Fitting a small helical binder to an immunity protein

A surface that mixes aromatic rings with charged side chains poses an awkward chemical problem. A binder has to cover the greasy parts without stranding the neighboring charges away from water. This site, on an Immunity protein 63 domain-containing protein from Gammaproteobacteria, offered that mixture across helices, strands and loops.

The target sequence was: MRFADMLLSIAEIQKKVDEMALRAGLPRHSVNLCTEPIGEGTPYITFENNMYNYIYSERGYEFSRRVTKSLDELLYWIMSELAHKAAFQYELDHRVEGRDGRRIAFPKFIELMANMNSAWESEARHEIQKILAESPYDDSLYT

The starting binder, 92 residues long, was: GVENMTPEELEKRLKRILHIEMAEVIPKDKAEELADIILEAYKEKDKERRKELVEEARFLFFKLLAEGGLGGAFGYPKKEIEEILDEILEMQ

Predicted complex (target, then binder):
Amino acid sequence: MRFADMLLSIAEIQKKVDEMALRAGLPRHSVNLCTEPIGEGTPYITFENNMYNYIYSERGYEFSRRVTKSLDELLYWIMSELAHKAAFQYELDHRVEGRDGRRIAFPKFIELMANMNSAWESEARHEIQKILAESPYDDSLYT
Amino acid sequence: GVENMTPEELEKRLKRILHIEMAEVIPKDKAEELADIILEAYKEKDKERRKELVEEARFLFFKLLAEGGLGGAFGYPKKEIEEILDEILEMQ
């Protein structure tokens, strides 16, 4: 494998993650990347077959694996999870009684993703639009 | 806490979280299944059976989060479900 085809190390990926978190106004170290399974719901990253692998597993059982050669795509997966967490925390802090909280959380998610990487704004908006097509905002459950 | 709610109030809260707030992670049919197990646990008077139902709900919830690709996201909706399960387990 030529040097130009080598993947970034976990430390190099962590540095980029920290930089993007800061650009979105989130604390440095908002995400601590793992290279082995460490518990419930925490994805980890491996470098098998000269590809980035983003894996959810528990006690030896692999629930999902996403595979890519693209650093940008890997970072999108990592940062979208942080952005979702931050967006729903923002909704909680700015809750409008009687309203579906996603009305606040989804625009915030798009904003956070755009601040992390401006190229991600349209992709984030598209994903939210697809979710809303299947599950429109619904205030009727909020009273 | 959950012990001061009616089953109808808890069902409405679960639908808000599982069917709306977590719709991007949890398919609708699985959200219904999970809500049903949680409600059954809430109604269960026998502490040993209640514990079994809570553990069944935890396992299904974790599995769905992992399969949905946001299992590592520690957002408010995930935390709320975990708190509901903890509270049910501790009811008299």
């Amino acid at each position: 494998m030529r040097f130009a085809d080598m993947l970034l190390s976990i430390a190099e990926i962590q540095k980029k993650v920290d930089e993007m978190a800061l650009r979105a106004g989130l604390p440095r170290h908002s995400v601590n990347l793992c290279t082995e399974p460490i518990g419930e719901g925490t994805p980890y990253i491996t470098f098998e077959n000269n590809m980035y692998n983003y894996i959810y597993s528990e006690r030896g059982y692999e629930f999902s694996r996403r595979v890519t050669k693209s650093l940008d795509e890997l970072l999108y997966w990592i940062m979208s999870e942080l952005a979702h967490k931050a967006a729903f925390q923002y909704e909680l802090d700015h809750r409008v009684e009687g309203r579906d909280g996603r009305r606040i959380a989804f625009p915030k998610f798009i904003e956070l993703m755009a601040n992390m990487n401006s190229a991600w704004e349209s992709e984030a908006r598209h994903e939210i639009q697809k979710i809303l097509a299947e599950s429109p905002y619904d205030d009727s459950l909020y009273t | 806490g959950v012990e001061n709610m009616t089953p109808e109030e808890l069902e409405k809260r679960l639908k808000r979280i599982l069917h709306i707030e977590m719709a991007e992670v949890i398919p609708k049919d699985k959200a219904e299944e999970l809500a049903d197990i949680i409600l059954e646990a809430y109604k269960e008077k026998d502490k040993e059976r209640r514990k079994e139902l809570v553990e069944e709900a935890r396992f299904l919830f974790f599995k769905l989060l992992a399969e949905g690709g946001l299992g590592g996201a520690f957002g408010y909706p995930k935390k709320e479900i975990e708190e509901i399960l903890d509270e049910i387990l501790e009811m008299q």

All structures and binding outcomes here were computed, not measured. Each variant was made from, and compared with, the best design so far, called the parent sequence.

The first variant changed Tyr76 to Arg in the binder's fourth helix, and the predicted verdict was improved binding. Arginine kept tyrosine's contacts with target Phe88 and Leu92 and added a salt bridge to target Glu91, which may have outweighed the like charge of target Arg95 nearby. Arg76 was carried forward.

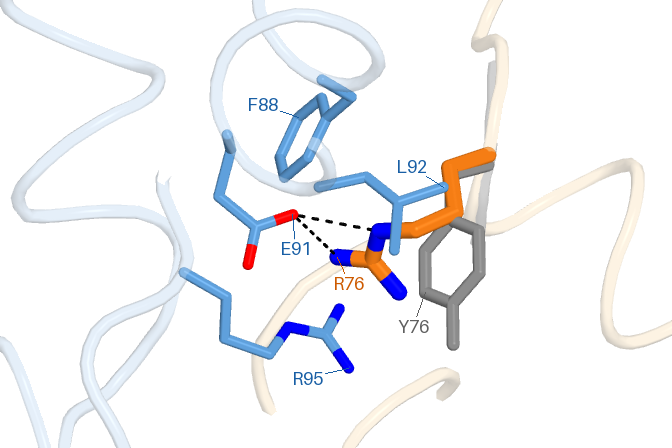
Tyr76 to Arg, with the old side chain gray, the new one orange, and target Phe88, Glu91, Leu92 and Arg95 blue. Throughout, dashed lines are the polar contacts of just the one model drawn; only those that persist from model to model count as bonds in the text.

Against the new parent sequence, Phe59 to Val in the third helix was predicted to bind far more weakly. The ring had rested against target Arg59 and Phe63, and with valine the binder could not be placed reliably. A short, branched side chain probably could not reach that surface.

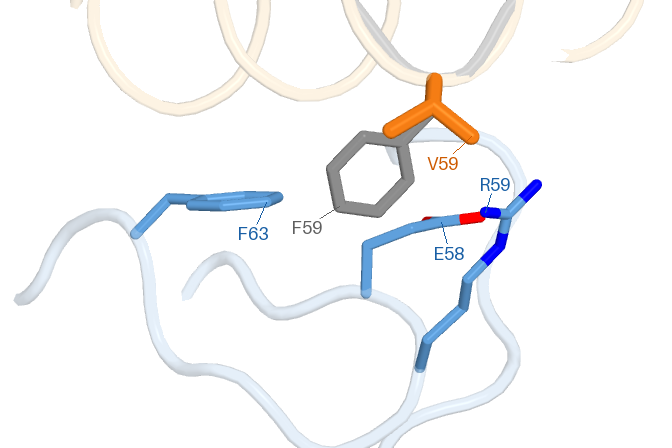
Phe59 to Val, laid onto the earlier pose, beside target Glu58, Arg59 and Phe63.

With Ile20 to Trp in the first helix, predicted affinity fell sharply. Isoleucine had nestled among target Arg102, Asp138, Leu141 and Tyr142, while the variant found no dependable binding position. The indole ring was perhaps too bulky for the space.

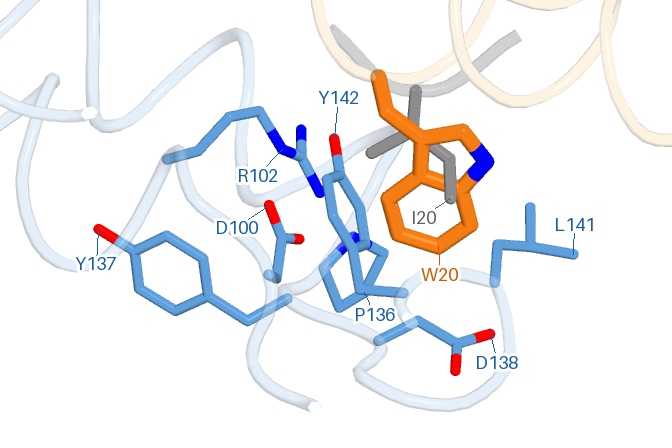
Ile20 to Trp near target Arg102, Asp138, Leu141 and Tyr142.

Taken on its own, Glu24 to Ala, in the loop after the first helix, appeared to favor modelled binding. Glutamate had hydrogen-bonded to target His84 and touched target Ile131, whereas alanine only grazed them. Elsewhere, binder Lys15 reached target Leu141 and binder His19 gained a backbone hydrogen bond to target Ser135, though other contacts lapsed. Removing a charge from beside a hydrophobic residue may have been worth the lost bonds. Ala24 joined the parent sequence.

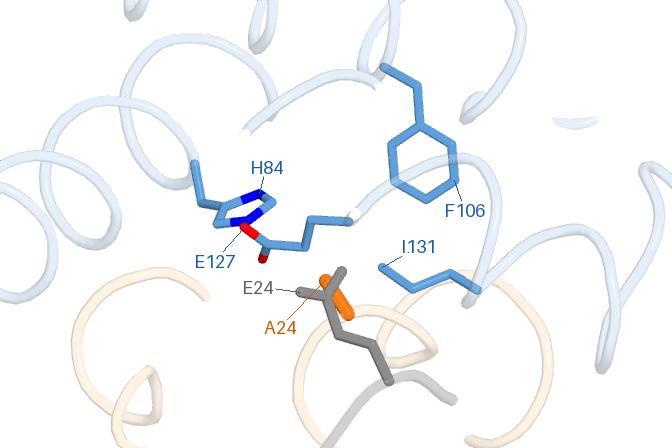
Glu24 to Ala near target His84, Phe106, Glu127 and Ile131.

Ile20 to Trp was then tried with Ala24 present, and the computed verdict was greatly reduced binding. Tryptophan kept target Arg102 and Tyr142 but left Leu141, reaching toward the target's Phe88, Glu91 and Arg95 and hydrogen-bonding to its Asp100. Binder Arg16 also lost hold of target Leu141. The new contacts apparently could not make up for unsettling the first helix.

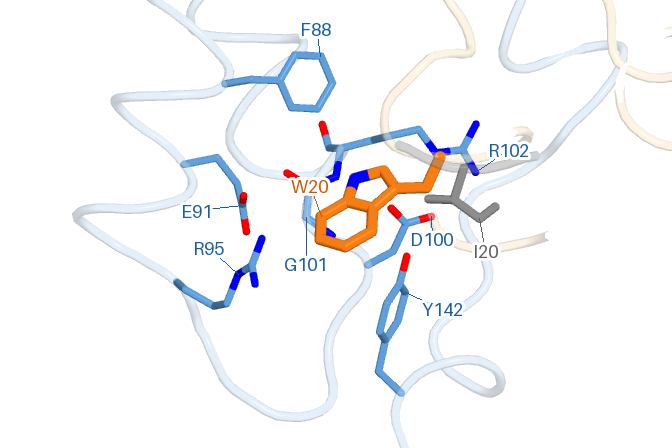
Ile20 to Trp among target Phe88, Glu91, Arg95, Asp100, Arg102 and Tyr142.

A variant combining Arg16 to Leu in the first helix with Ala24 to Gly was predicted to bind much more weakly than the parent sequence. Leucine still touched target Leu141 and Tyr142 but could not make arginine's hydrogen bond to the Leu141 backbone. Glycine gave up a faint contact with target His84 and may have loosened the loop. Either change could have been responsible.

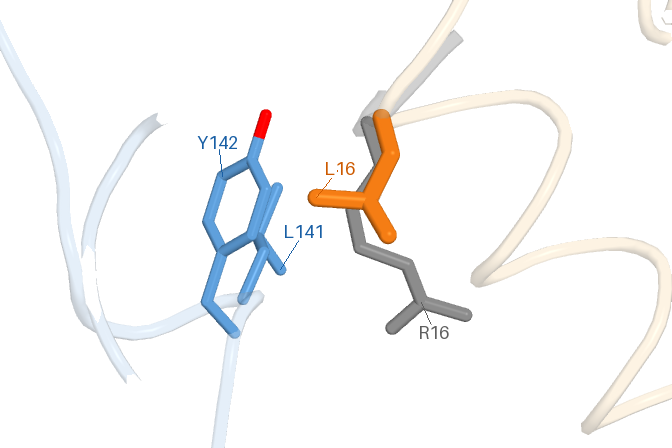
Arg16 to Leu beside target Leu141 and Tyr142.

After Pro77 to Trp in the fourth helix, predicted affinity was roughly maintained. Both residues leaned on target Phe88, and binder Glu21 gained a hydrogen bond to target Tyr142. The larger ring found no new partner, and Pro77 stayed.

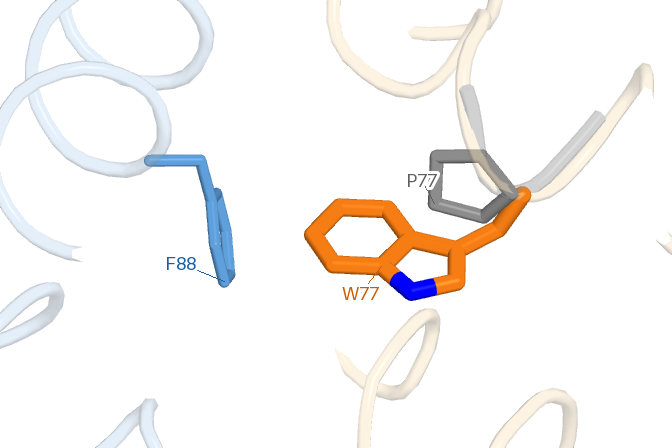
Pro77 to Trp beside target Phe88.

Taken together, Ile20 to Lys and Glu21 to Thr appeared to disfavor binding in the prediction. Lysine kept isoleucine's neighbors and hydrogen-bonded to target Ser135, but brought a positive charge close to target Arg102. Threonine settled against target Phe88, while binder Lys15 and Arg16 lost target Leu141. Repulsion was a plausible cause, though the pairing did not isolate it.

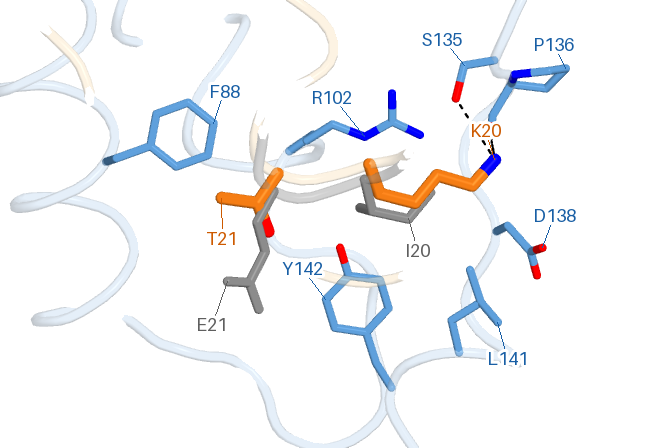
Ile20 to Lys and Glu21 to Thr near target Phe88, Arg102, Ser135, Leu141 and Tyr142.

For Lys12 to Gly in the first helix, the predicted verdict was reduced binding. Lysine had lain against target Leu141, while glycine made no lasting contact, and binder Arg16 lost that leucine too. Glycine's flexibility may also have destabilized the helix.

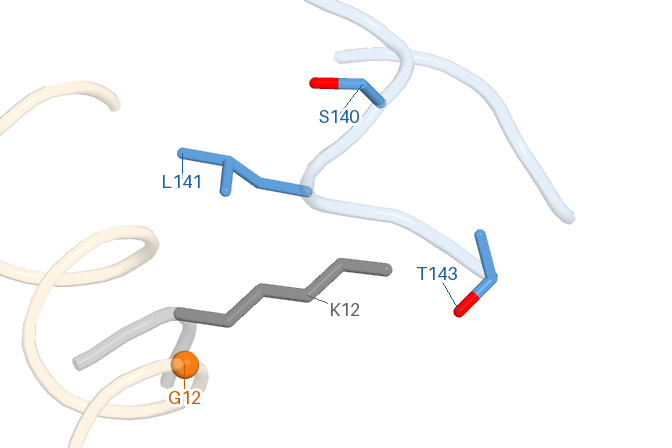
Lys12 to Gly near target Ser140, Leu141 and Thr143.

Set against the parent sequence, a variant with Gly71 to Pro and Leu89 to Ala was predicted to bind more tightly. In the loop between the third and fourth helices, glycine had only brushed target Tyr56, but proline fitted against target Pro43 and Tyr56. Binder position 89, in the fourth helix, had no stable target contact before or after. Farther off, binder Ala24 met target Phe106 and binder Lys28 formed a salt bridge with target Asp138, while binder His19 replaced Lys12 and Arg16 on target Leu141. Proline may have filled a gap and stiffened the loop, but neither substitution was tested alone. Both were kept.

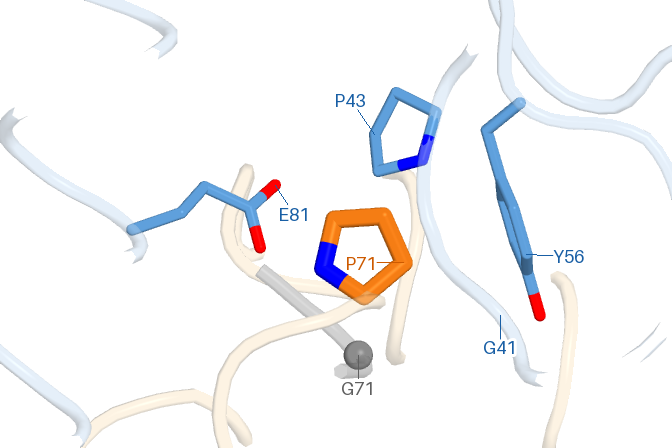
Gly71 to Pro near target Gly41, Pro43, Tyr56 and Glu81.

Following Ala23 to Lys, in the loop after the first helix, computed affinity decreased. Both side chains touched target Arg102, but lysine set a positive charge beside it, which probably cost more than the extra length could return.

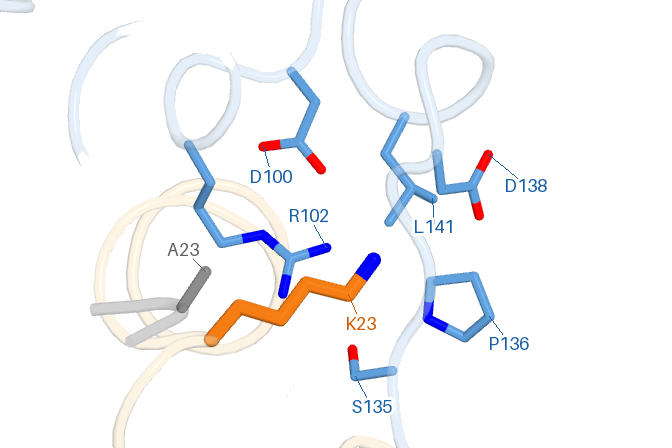
Ala23 to Lys near target Asp100, Arg102 and Asp138.

As a pair, Phe59 to Tyr and Phe62 to Tyr in the third helix appeared about neutral for predicted binding. The first ring still met target Tyr61 and Phe63, and the second still met target Glu58 and Phe63. The added hydroxyls found no hydrogen-bond partners on the target, and the parent sequence kept its phenylalanines.

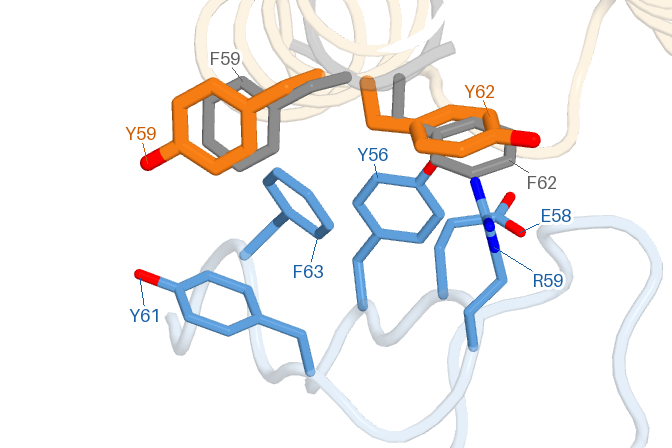
Phe59 to Tyr and Phe62 to Tyr near target Glu58, Tyr61 and Phe63.

The computed verdict on Phe62 to Leu was reduced binding. Leucine retained target Glu58 and Phe63 and added target Arg59, so the local contacts did not explain the loss. A flat ring may suit these strands better. More distant contacts also shifted, and binder Lys28 lost its salt bridge.

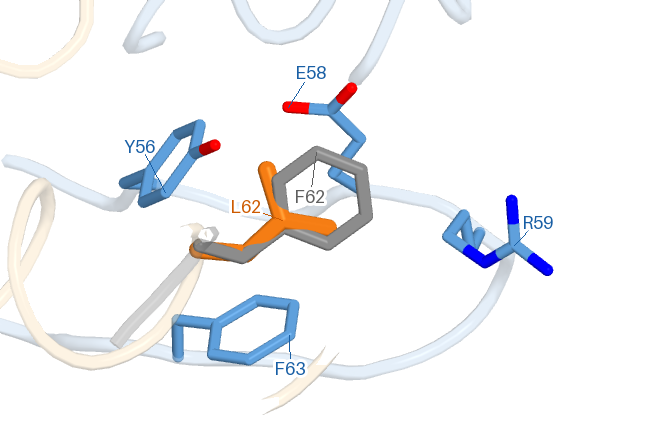
Phe62 to Leu near target Tyr56, Glu58, Arg59 and Phe63.

The variant with Ile20 to His and Phe59 to Arg was predicted to bind more weakly than the parent sequence. Histidine added hydrogen bonds to target Asp100 and Tyr142, but arginine lost target Tyr61 and scarcely reached target Phe63. Lost aromatic packing may have outweighed the polar gains, although histidine could have carried its own cost.

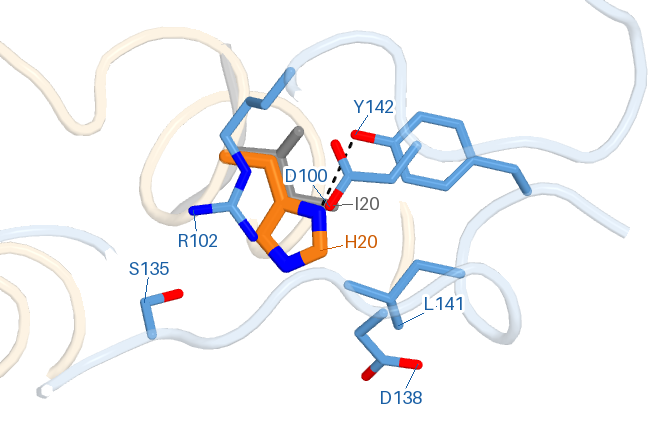
Ile20 to His, with the old binder laid onto the new pose, near target Asp100, Arg102 and Tyr142.

With Ile20 to Met and Ala24 to Pro, expected affinity dropped steeply. Methionine kept target Leu141 and Tyr142 and added Arg102, while proline kept target Phe106 and added His84 and Ile131. However, binder His19 and Ala23 lost their packing and Lys28 its salt bridge. The longer side chain, the more rigid loop, or both may have displaced these neighbors.

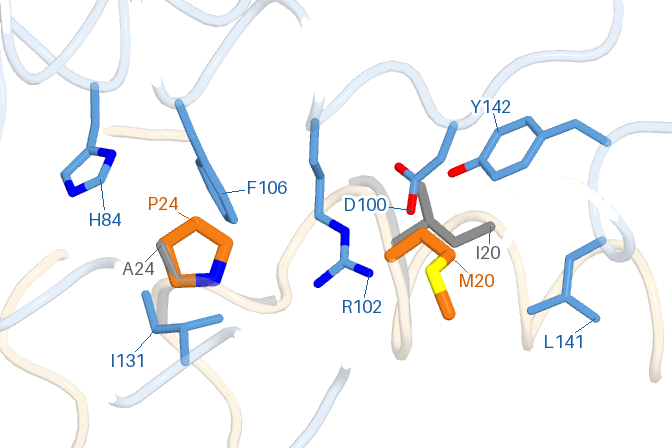
Ile20 to Met and Ala24 to Pro, with the old binder laid onto the new pose, near target His84, Arg102, Phe106 and Leu141.

Together, Arg58 to Trp in the third helix and Phe74 to Trp in the following loop appeared to disfavor modelled binding strongly. Trp58 stayed against target Arg59 and removed a like-charge pairing. Trp74, however, lost target Phe88 and only skimmed target His84, while binder Pro71 left target Pro43 and binder Ala73 lost its backbone hydrogen bond to target Glu81. That suggested a disturbed loop, without separating the two substitutions.

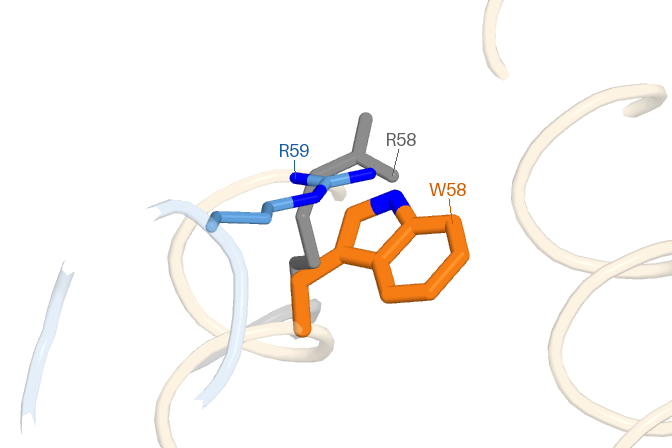
Arg58 to Trp beside target Arg59.

The best design overall carried Glu24 to Ala, Gly71 to Pro, Tyr76 to Arg and Leu89 to Ala. It had a confidently modelled interface and was predicted to bind far better than the start.

Its sequence was: GVENMTPEELEKRLKRILHIEMAAVIPKDKAEELADIILEAYKEKDKERRKELVEEARFLFFKLLAEGGLPGAFGRPKKEIEEILDEIAEMQ

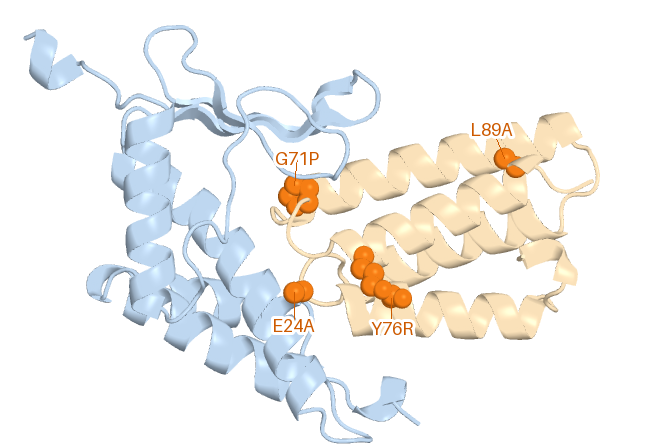
The final complex, with the target pale blue, the binder pale orange, and side chains that differ from the start as orange spheres.

The predictions favored aromatic rings at binder positions 59 and 62, around target Phe63, with phenylalanine and tyrosine serving about equally. They favored a close-fitting binder loop, with Pro71 against target Pro43 and Tyr56, backbone hydrogen bonds to target Gly41 and Glu81, and Phe74 on target Phe88. Arginine was preferred to tyrosine at binder position 76, although its salt bridge did not persist in the final model.

Around target Arg102, Phe106, Leu141 and Tyr142, the predictions favored modest nonpolar side chains on the binder: isoleucine at 20 and alanine at 23 and 24. They argued against tryptophan at 20, positive charge beside target Arg102, glycine at binder position 12, and trading the third helix's rings for smaller aliphatic groups.